# Tuning an antibody Fv against a Bacillota HIT family protein

Target sequence: PYFVKELETGYVVIGDYQYFKGYTLFLAKEHVTELHHMENPVKFRFLEEMSLVQEAVAKAFEAEKMNIELLGNGDAHAHWHLFPR

Starting Fv: VH: EVQLVESGGDLVKPGGSLKLSCAASGFKVFVSRMSWVRQTPDKRLEWVATISLLSSGTYYPDTVKGRFTISRDNAKNTLYLQMSSLKSEDTAMYYCTRLALGPPDTGSPFDYWGQGTSVTVSS VL: NIMMTQSPSSLAVSAGEKVTMNCKSSQSLFYSRLEKNLLAWYQQKPGQSPKLLIYWASTRDSGVPDRFTGSGSGTDFTLTISSVQTEDLAVYYCHQYLSYPTYTFGGGTKLEIK

Predicted complex (target, then binder):
């Protein structure tokens, strides 16, 4: 079902393949609502880790495209939505 | 294996309070959208609370808003429903449910349900 | 806000017969970003909790037998069981999940086996 892996700046959560195969969240450990609220060292490491996660997801699910979104409309905590297509 | 186990259902008098628990295993509650759904004696299903995967949001229908509070304890991997000012119409089987992971601007199906815990509000 | 109406409230059939039950929503459940209708069906057998059967109106959950078919779009949806088995005795519920964070269920259709 769900896979959770802890990285330095965030948690990787992979959704149930039954509904959205490979749909992945990268949730910041830092409790902030906006990317620009992070101090630069943490922010740049967070972006770097997000990039590594999306590449790993793309390979694992043989994605032709990755939809990558930082959304806060319903949940304000900084987190990435990574959807292989 | 994903499991949800509810507890804390009881017989209470109108105006009383009760706290339900839902112990989760096989996944992490703090990174999931979670809900409580109740089934009334006439077998109708009614959604009663949702907590977002990020702690910025809790949501309730008007029928329970102000009386029920959904919360979670990430260390115990446990979801809660604090109920107060209970009424006879709150009598139901209360199910803990998980929302399938998906886009944040819509809901999702409830992919896992617990066995339920029974709440009876009666004089 | 989105009202869900199921019909019939109950029906009884013999094993092997085809059954159809209906679910109507007060608003379209079509979600254009995914091009999917955000409707699910649940099966609740006696003494058990509900179990997800179909999502996106017509997609069977893993392990659901082929005899279960979801169809419909917009406001009108149908669950069909092509050849009812005795283990299909249950109440079937439709559920809209378009209007997050709110959710509404139909009133259920009770299927009995004669």
């Amino acid at each position: 079902p769900y896979f959770v892996k802890e990285l330095e700046t965030g948690y990787v959560v992979i959704g149930d393949y039954q509904y959205f195969k490979g749909y992945t969240l990268f949730l910041a450990k830092e409790h902030v609502t906006e990317l620009h609220h992070m101090e630069n060292p943490v922010k740049f490491r967070f972006l770097e880790e997000m990039s590594l996660v999306q590449e790993a997801v793309a390979k694992a699910f043989e994605a032709e495209k990755m939809n990558i979104e930082l959304l806060g409309n319903g949940d304000a905590h900084a987190h990435w939505h990574l959807f292989p297509r | 294996e994903v499991q949800l186990v509810e507890s804390g259902g009881d017989l209470v008098k109108p105006g009383g309070s009760l706290k339900l628990s839902c112990a989760a295993s096989g996944f992490k509650v703090f990174v999931s959208r979670m809900s409580w759904v109740r089934q009334t004696p006439d077998k109708r299903l009614e959604w009663v609370a949702t907590i977002s995967l990020l702690s910025s949001g809790t949501y309730y229908p008007d029928t329970v808003k102000g009386r029920f509070t959904i919360s979670r304890d990430n260390a115990k991997n446990t979801l809660y429903l604090q109920m107060s000012s209970l009424k006879s119409e709150d009598t139901a089987m209360y199910y803990c449910t998980r929302l399938a992971l998906g886009p944040p601007d819509t809901g999702s199906p409830f992919d896992y349900w617990g066995q339920g815990t029974s709440v009876t509000v009666s004089s | 806000n989105i009202m869900m109406t199921q019909s019939p409230s109950s029906l009884a059939v013999s094993a092997g017969e085809k059954v159809t039950m209906n679910c109507k929503s007060s608003q379209s459940l079509f979600y254009s970003r995914l091009e999917k209708n955000l409707l699910a069906w649940y099966q609740q057998k006696p003494g058990q909790s509900p179990k997800l059967l179909i999502y996106w109106a017509s997609t069977r959950d893993s392990g659901v037998p082929d005899r279960f078919t979801g169809s419909g779009s917009g406001t009108d949806f149908t669950l069909t069981i092509s050849s009812v088995q005795t283990e299909d005795l249950a109440v079937y519920y439709c559920h809209q999940y378009l209007s997050y964070p709110t959710y509404t269920f139909g009133g259920g259709t009770k299927l009995e086996i004669k």

The site on this HIT family protein is a set of strands carrying Y11, L25, L27, L71 and H81, bordered by loops around Y19/F20 and N73/D75. Binder residues are marked HC (heavy chain) or LC (light chain), and unmarked residues are the target's. Numbering is sequential along each chain. All structures and binding effects here are computed and would need checking by experiment.

## The strands and the Y19/F20 loop

HC S52N/P104L changes a serine hydrogen-bonded to D75 and a proline lying against L71 and H81. The predicted interface is about as good as the starting one. The asparagine keeps the bond, and the leucine reaches L25, D75, H79 and H81. The pose shifts and some Y19 packing goes, so gains may offset losses.

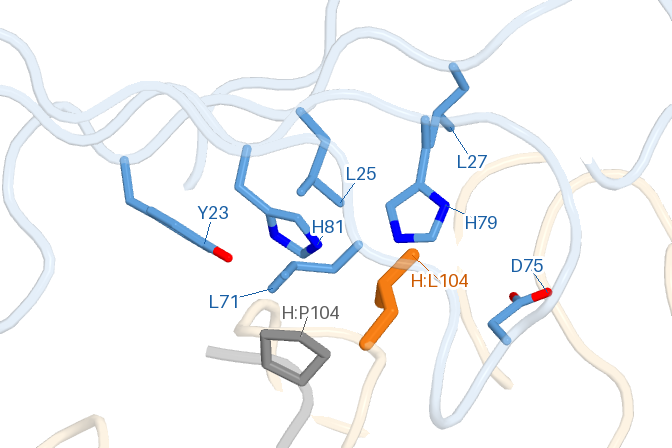
HC P104L near L25, D75, H79 and H81, with the old side chain gray, the new one orange and target residues blue. Only one of the repeated predictions is pictured each time, with dashes for its possible hydrogen bonds; the text counts only contacts that most of the models share.

HC L53F/P103I replaces a leucine touching L25 and a proline touching F20 and Y23. The pair raises predicted affinity, and this mutant becomes the parent sequence. In a shifted pose, the phenylalanine meets L27, D75, H77 and H79, the isoleucine keeps F20, and HC R33 forms a salt bridge with D75. An aromatic ring plausibly suits the histidine patch, though neither change is tested alone.

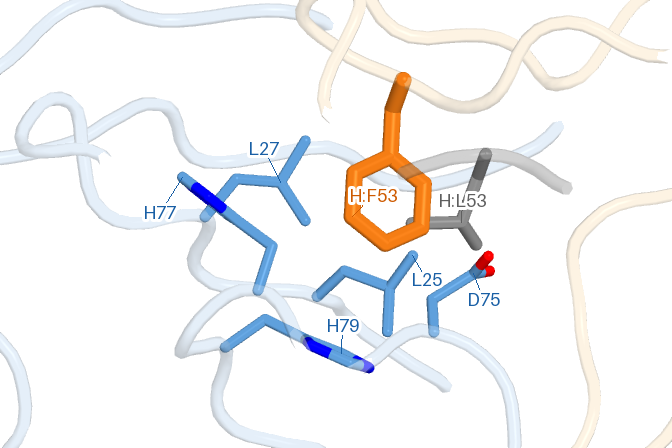
HC L53F among L25, L27, D75, H77 and H79.

LC L34I/Y55F alters residues resting on F20 and Y19, respectively. This form is predicted to perform on a par with the parent sequence, which stays. Both contacts persist, as seems reasonable for such conservative swaps.

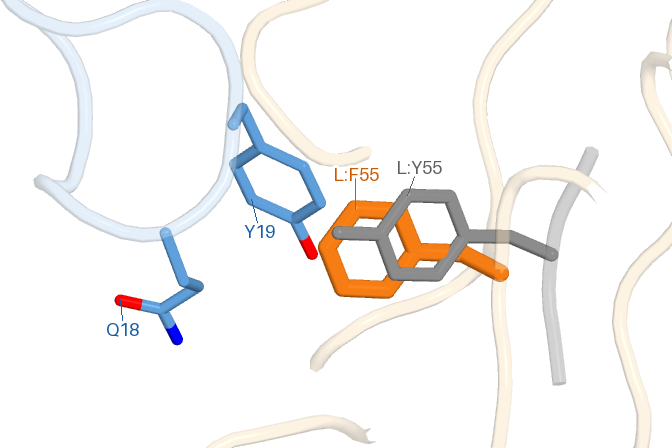
LC Y55F beside Q18 and Y19.

HC R98P/I103Y changes an arginine paired with D16 and the isoleucine on F20. The modelled interface is roughly equal to the parent's, and neither change is kept. The salt bridge goes, while the tyrosine hydrogen-bonds to E69 and contacts L71 and H81, perhaps compensating.

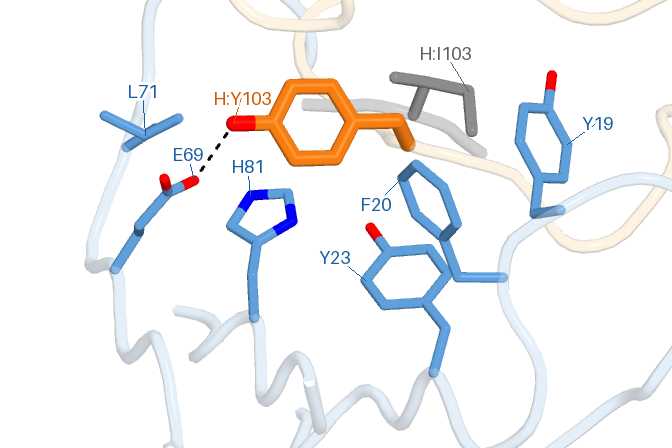
HC I103Y near F20, E69, L71 and H81.

HC F27W/L54S replaces a phenylalanine on Y2 and a leucine against Y11 and L27. This lowers predicted affinity. The tryptophan only grazes Y2, and the serine hydrogen-bonds to H77. That bond probably cannot repay the lost hydrophobic packing and two lost polar links to D75.

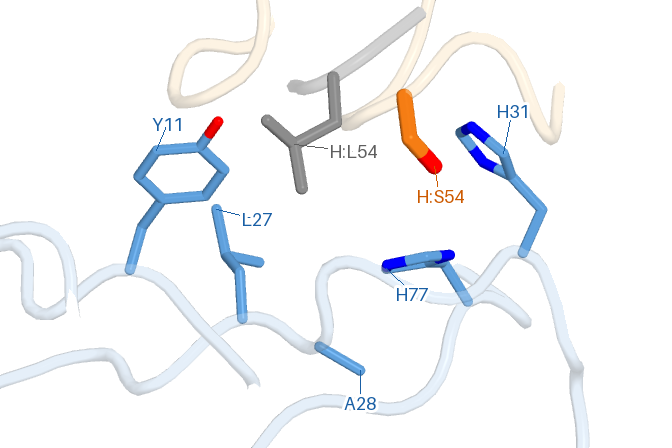
HC L54S near Y11, L27 and H77.

## Around Y19 and the N-terminal strands

HC P109L/LC T102L changes two residues with no consistent target contact. This form is predicted to perform far better and becomes the parent sequence. HC L109 now lies against Y19, and LC D61 gains a hydrogen bond to Q18. Leucine covering the aromatic ring is the likelier explanation, although LC L102, still off the target, could help indirectly.

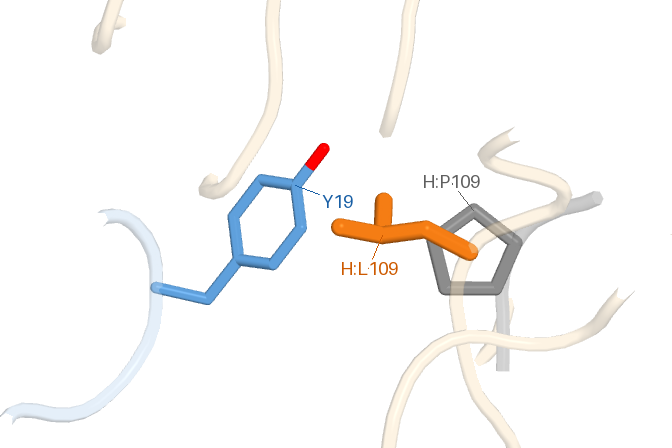
HC P109L beside Y19.

HC L109M/D111G alters two residues that both lean on Y19. The computed interface is far worse than the parent's. The methionine makes no lasting contact, the glycine merely brushes Y17, and HC A100 also leaves Y19. Uncovering that tyrosine is the likely cost.

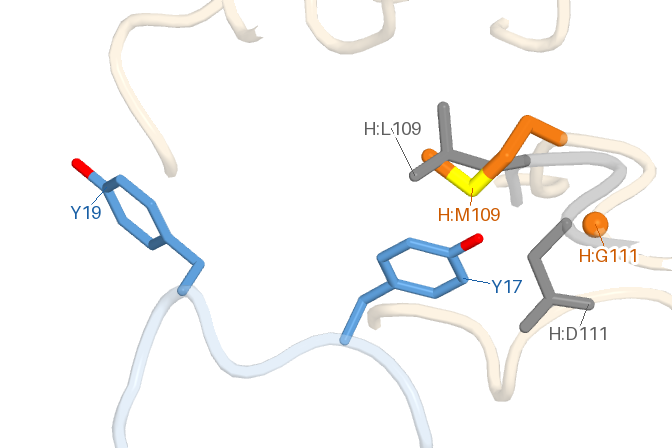
HC L109M/D111G with Y17 and Y19.

HC V31Y/L99N replaces a valine nestled among F3, Y11, V13 and L27, and a leucine that just reaches P1. Predicted affinity drops sharply. The tyrosine contacts only V4 and Y11, and the asparagine holds nothing, suggesting that the ring is too large for the valine's niche.

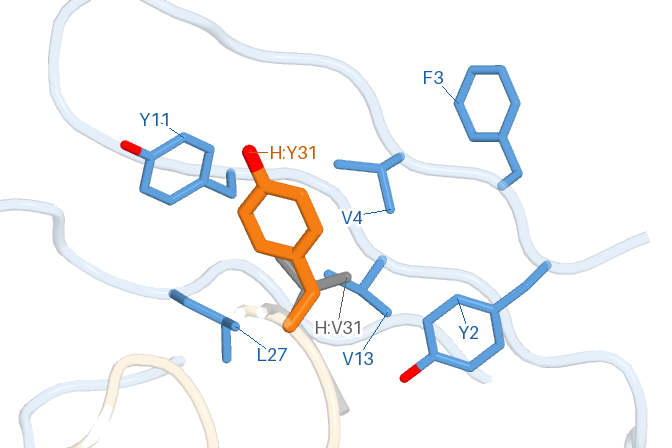
HC V31Y near F3, V4, Y11, V13 and L27.

HC A100I/LC S62T changes an alanine on Y19 and a serine skimming Q18. This form is expected to bind less well than the parent sequence. The isoleucine adds F20 and the threonine hydrogen-bonds to Q18, while HC Y59 loses its bond to D75. These contacts don't clearly explain the decline.

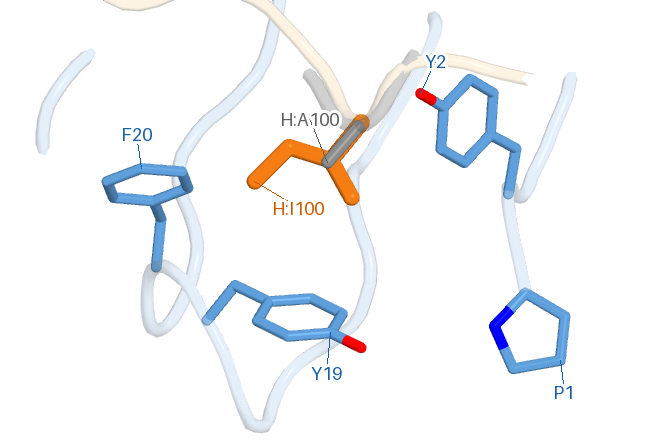
HC A100I near P1, Y2, Y19 and F20.

## The N73 to H77 loop and Q18

HC L54M/S55T alters a leucine touching Y11, L27 and H77, and a serine with no regular partner. The predicted interface is worse than the parent's. Methionine keeps the same neighbours and threonine reaches H77, but HC S56 leaves H77 and hydrogen bonds to D75 and N73 go. Those indirect losses may outweigh the gains.

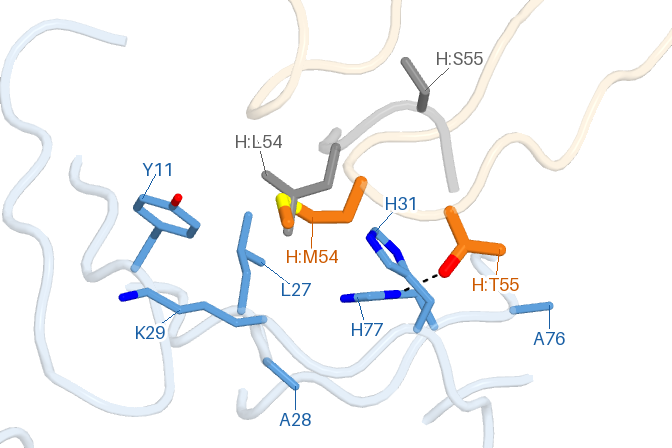
HC L54M/S55T near Y11, L27 and H77.

HC L99D/D105G changes the leucine grazing P1 and an aspartate hydrogen-bonded to N73. The pair greatly lowers predicted affinity. HC D99 still hardly reaches P1, the glycine only skims L71, N73 and G74, and HC L109 slips off Y19. Losing a polar anchor and loosening CDR-H3 could both contribute.

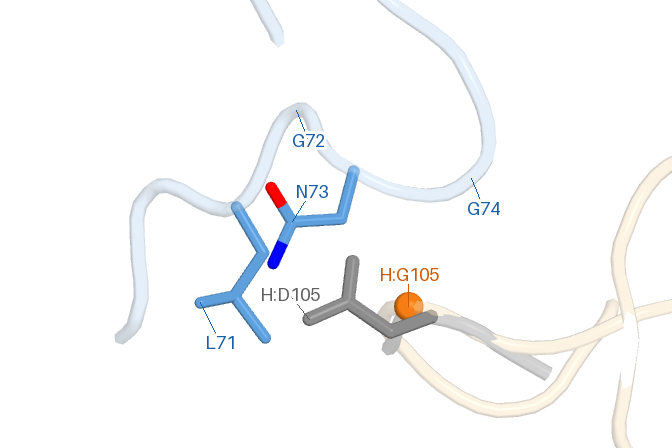
HC D105G beside L71, G72, N73 and G74.

LC L34I/D61Y replaces the leucine on F20 and an aspartate hydrogen-bonded to Q18 and Y19. This form is predicted to perform better and becomes the parent sequence. The isoleucine keeps F20, the tyrosine rests against Q18, and the heavy chain gains contacts with P1 and Y2. Since LC L34I appeared earlier in a neutral pair, the tyrosine's broad surface is the more plausible contributor.

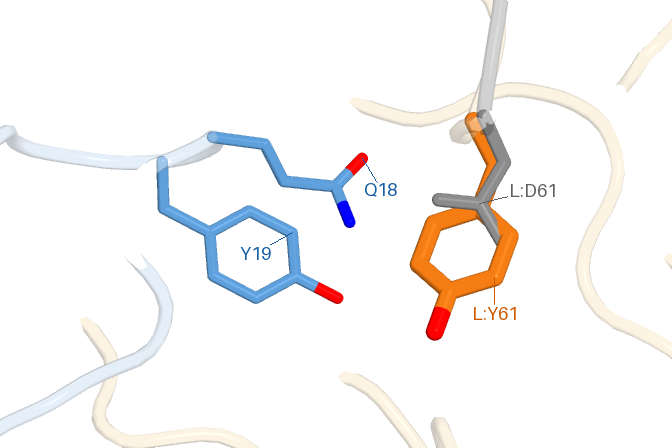
LC D61Y beside Q18 and Y19.

## Across the strands and D75

HC F27Y/P104Y changes the phenylalanine on Y2 and the proline against L71, H81 and F83. The modelled interface is far worse than the parent's. HC Y27 loses Y2, and nearby contacts with F3 disappear. HC Y104 trades H81 for E69, and its backbone bonds to Y23. Its bulk may displace the Fv from the N-terminal strand.

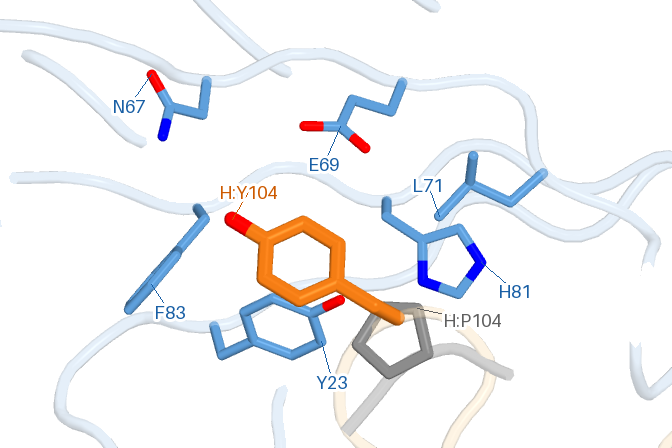
HC P104Y among Y23, E69, L71, H81 and F83.

LC Y55W/Y100R replaces two tyrosines: one touches Y19 and bonds to the Q18 backbone, while the other covers G74 and bonds to D75. Predicted affinity falls steeply. Tryptophan keeps Y19 and arginine keeps G74, but both hydrogen bonds vanish. Tyrosine's ring and hydroxyl seem to fit here, and the arginine finds no salt bridge with D75.

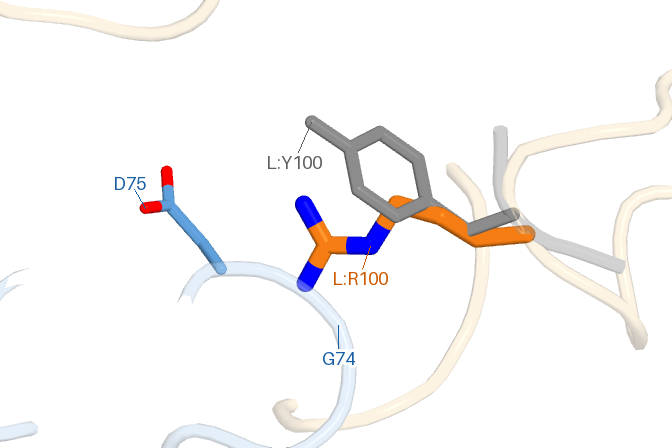
LC Y100R beside G74 and D75.

HC S32K/S52W changes a serine against P1 and another hydrogen-bonded to D75. This form is predicted to perform far worse than the parent sequence. Lysine finds no stable partner, and tryptophan touches D75 without bonding. Contacts with Y2 and F3 also go, suggesting too little room for these side chains.

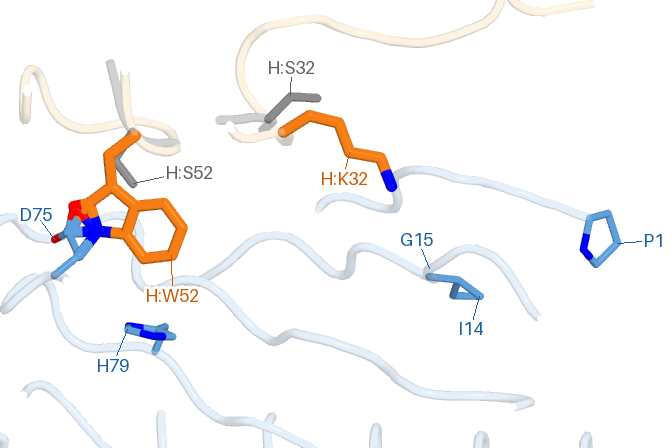
HC S32K/S52W near P1, G15, D75 and H79.

HC L101R/D111F alters a leucine among P1, G15, Y23 and L25, and an aspartate now only brushing Y19. The computed interface is much poorer than the parent's. Arginine retains just Y23 and L25, and phenylalanine meets Y17. Placing a charge in a largely nonpolar spot is probably costly.

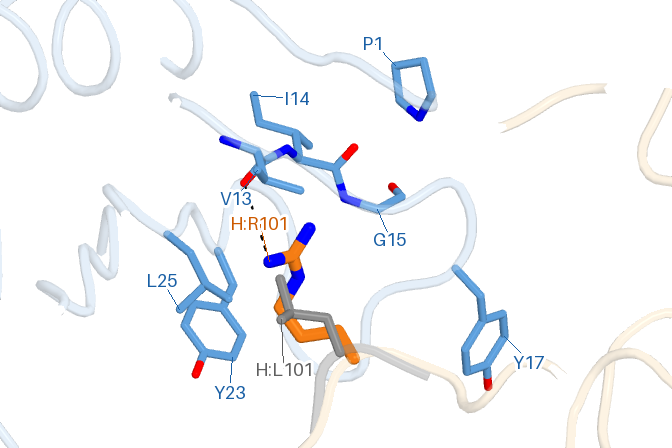
HC L101R among P1, G15, Y23 and L25.

HC F30H/F53L replaces one phenylalanine on F3 and Y11 and another on L27, D75, H77 and H79. The pair strongly reduces predicted affinity. Histidine keeps only Y11, and leucine makes only glancing contacts. Both patches appear to prefer a broad hydrophobic ring.

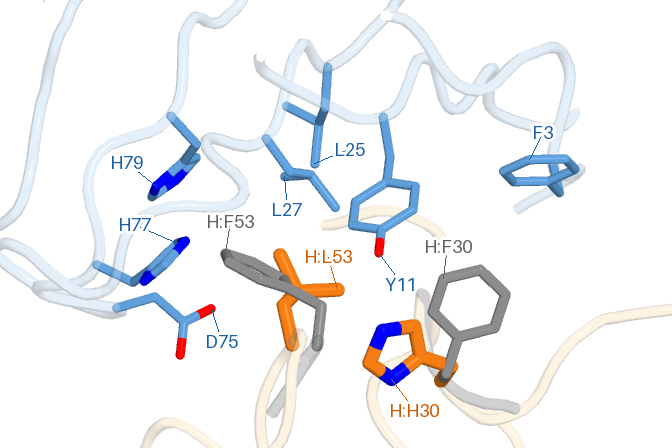
HC F30H/F53L near F3, Y11, L27, D75, H77 and H79.

HC F53P/P104G changes the phenylalanine at the histidine patch and the proline on L71, H81 and F83. This form is expected to bind far more weakly than the parent sequence. Both new residues scarcely reach the target, probably leaving both patches underfilled. HC D111 also ends up near the like-charged D16.

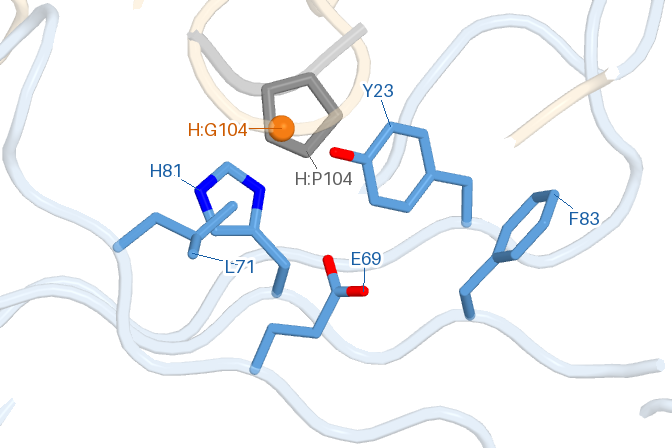
HC P104G near Y23, E69, L71, H81 and F83.

## The interface as a whole

The best design carries HC L53F/P103I/P109L and LC L34I/D61Y/T102L, and is predicted to bind far better than the starting Fv.

Its sequence: VH: EVQLVESGGDLVKPGGSLKLSCAASGFKVFVSRMSWVRQTPDKRLEWVATISFLSSGTYYPDTVKGRFTISRDNAKNTLYLQMSSLKSEDTAMYYCTRLALGIPDTGSLFDYWGQGTSVTVSS VL: NIMMTQSPSSLAVSAGEKVTMNCKSSQSLFYSRIEKNLLAWYQQKPGQSPKLLIYWASTRYSGVPDRFTGSGSGTDFTLTISSVQTEDLAVYYCHQYLSYPLYTFGGGTKLEIK

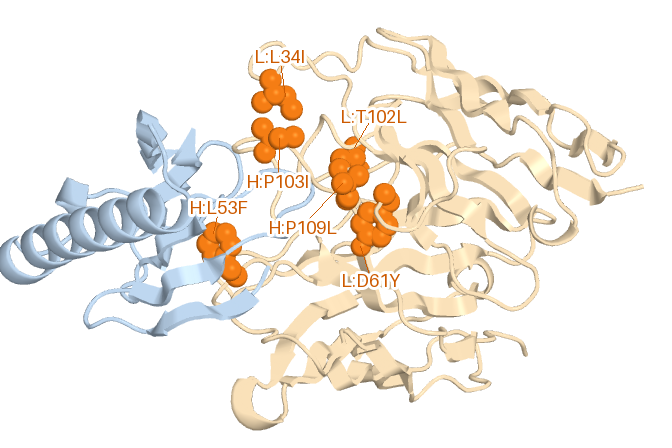
The final complex, with the target pale blue, the binder pale orange and side chains that differ from the start as orange spheres.

Because changes come in pairs, preferences at single positions are inferences. Over the strands, the predictions favor well-fitted hydrophobic side chains: phenylalanine at HC 30 and HC 53, compact valine at HC 31, leucine at HC 54 and HC 101, and proline at HC 104. They also favor enclosing Q18, Y19 and F20 with aliphatic and aromatic groups, notably HC I103, HC L109, LC Y55, LC W56 and LC Y61. The loop from N73 to D75 is best served by polar partners: HC R33, HC S52, HC Y59, HC D105 and LC Y100.

The predictions argue against bulky residues at HC 31, HC 32 and HC 52, a positive charge at HC 101 or LC 100, and glycine in place of CDR-H3 side chains that touch the target. A new contact seems worth having only if the surrounding packing and hydrogen bonds largely survive.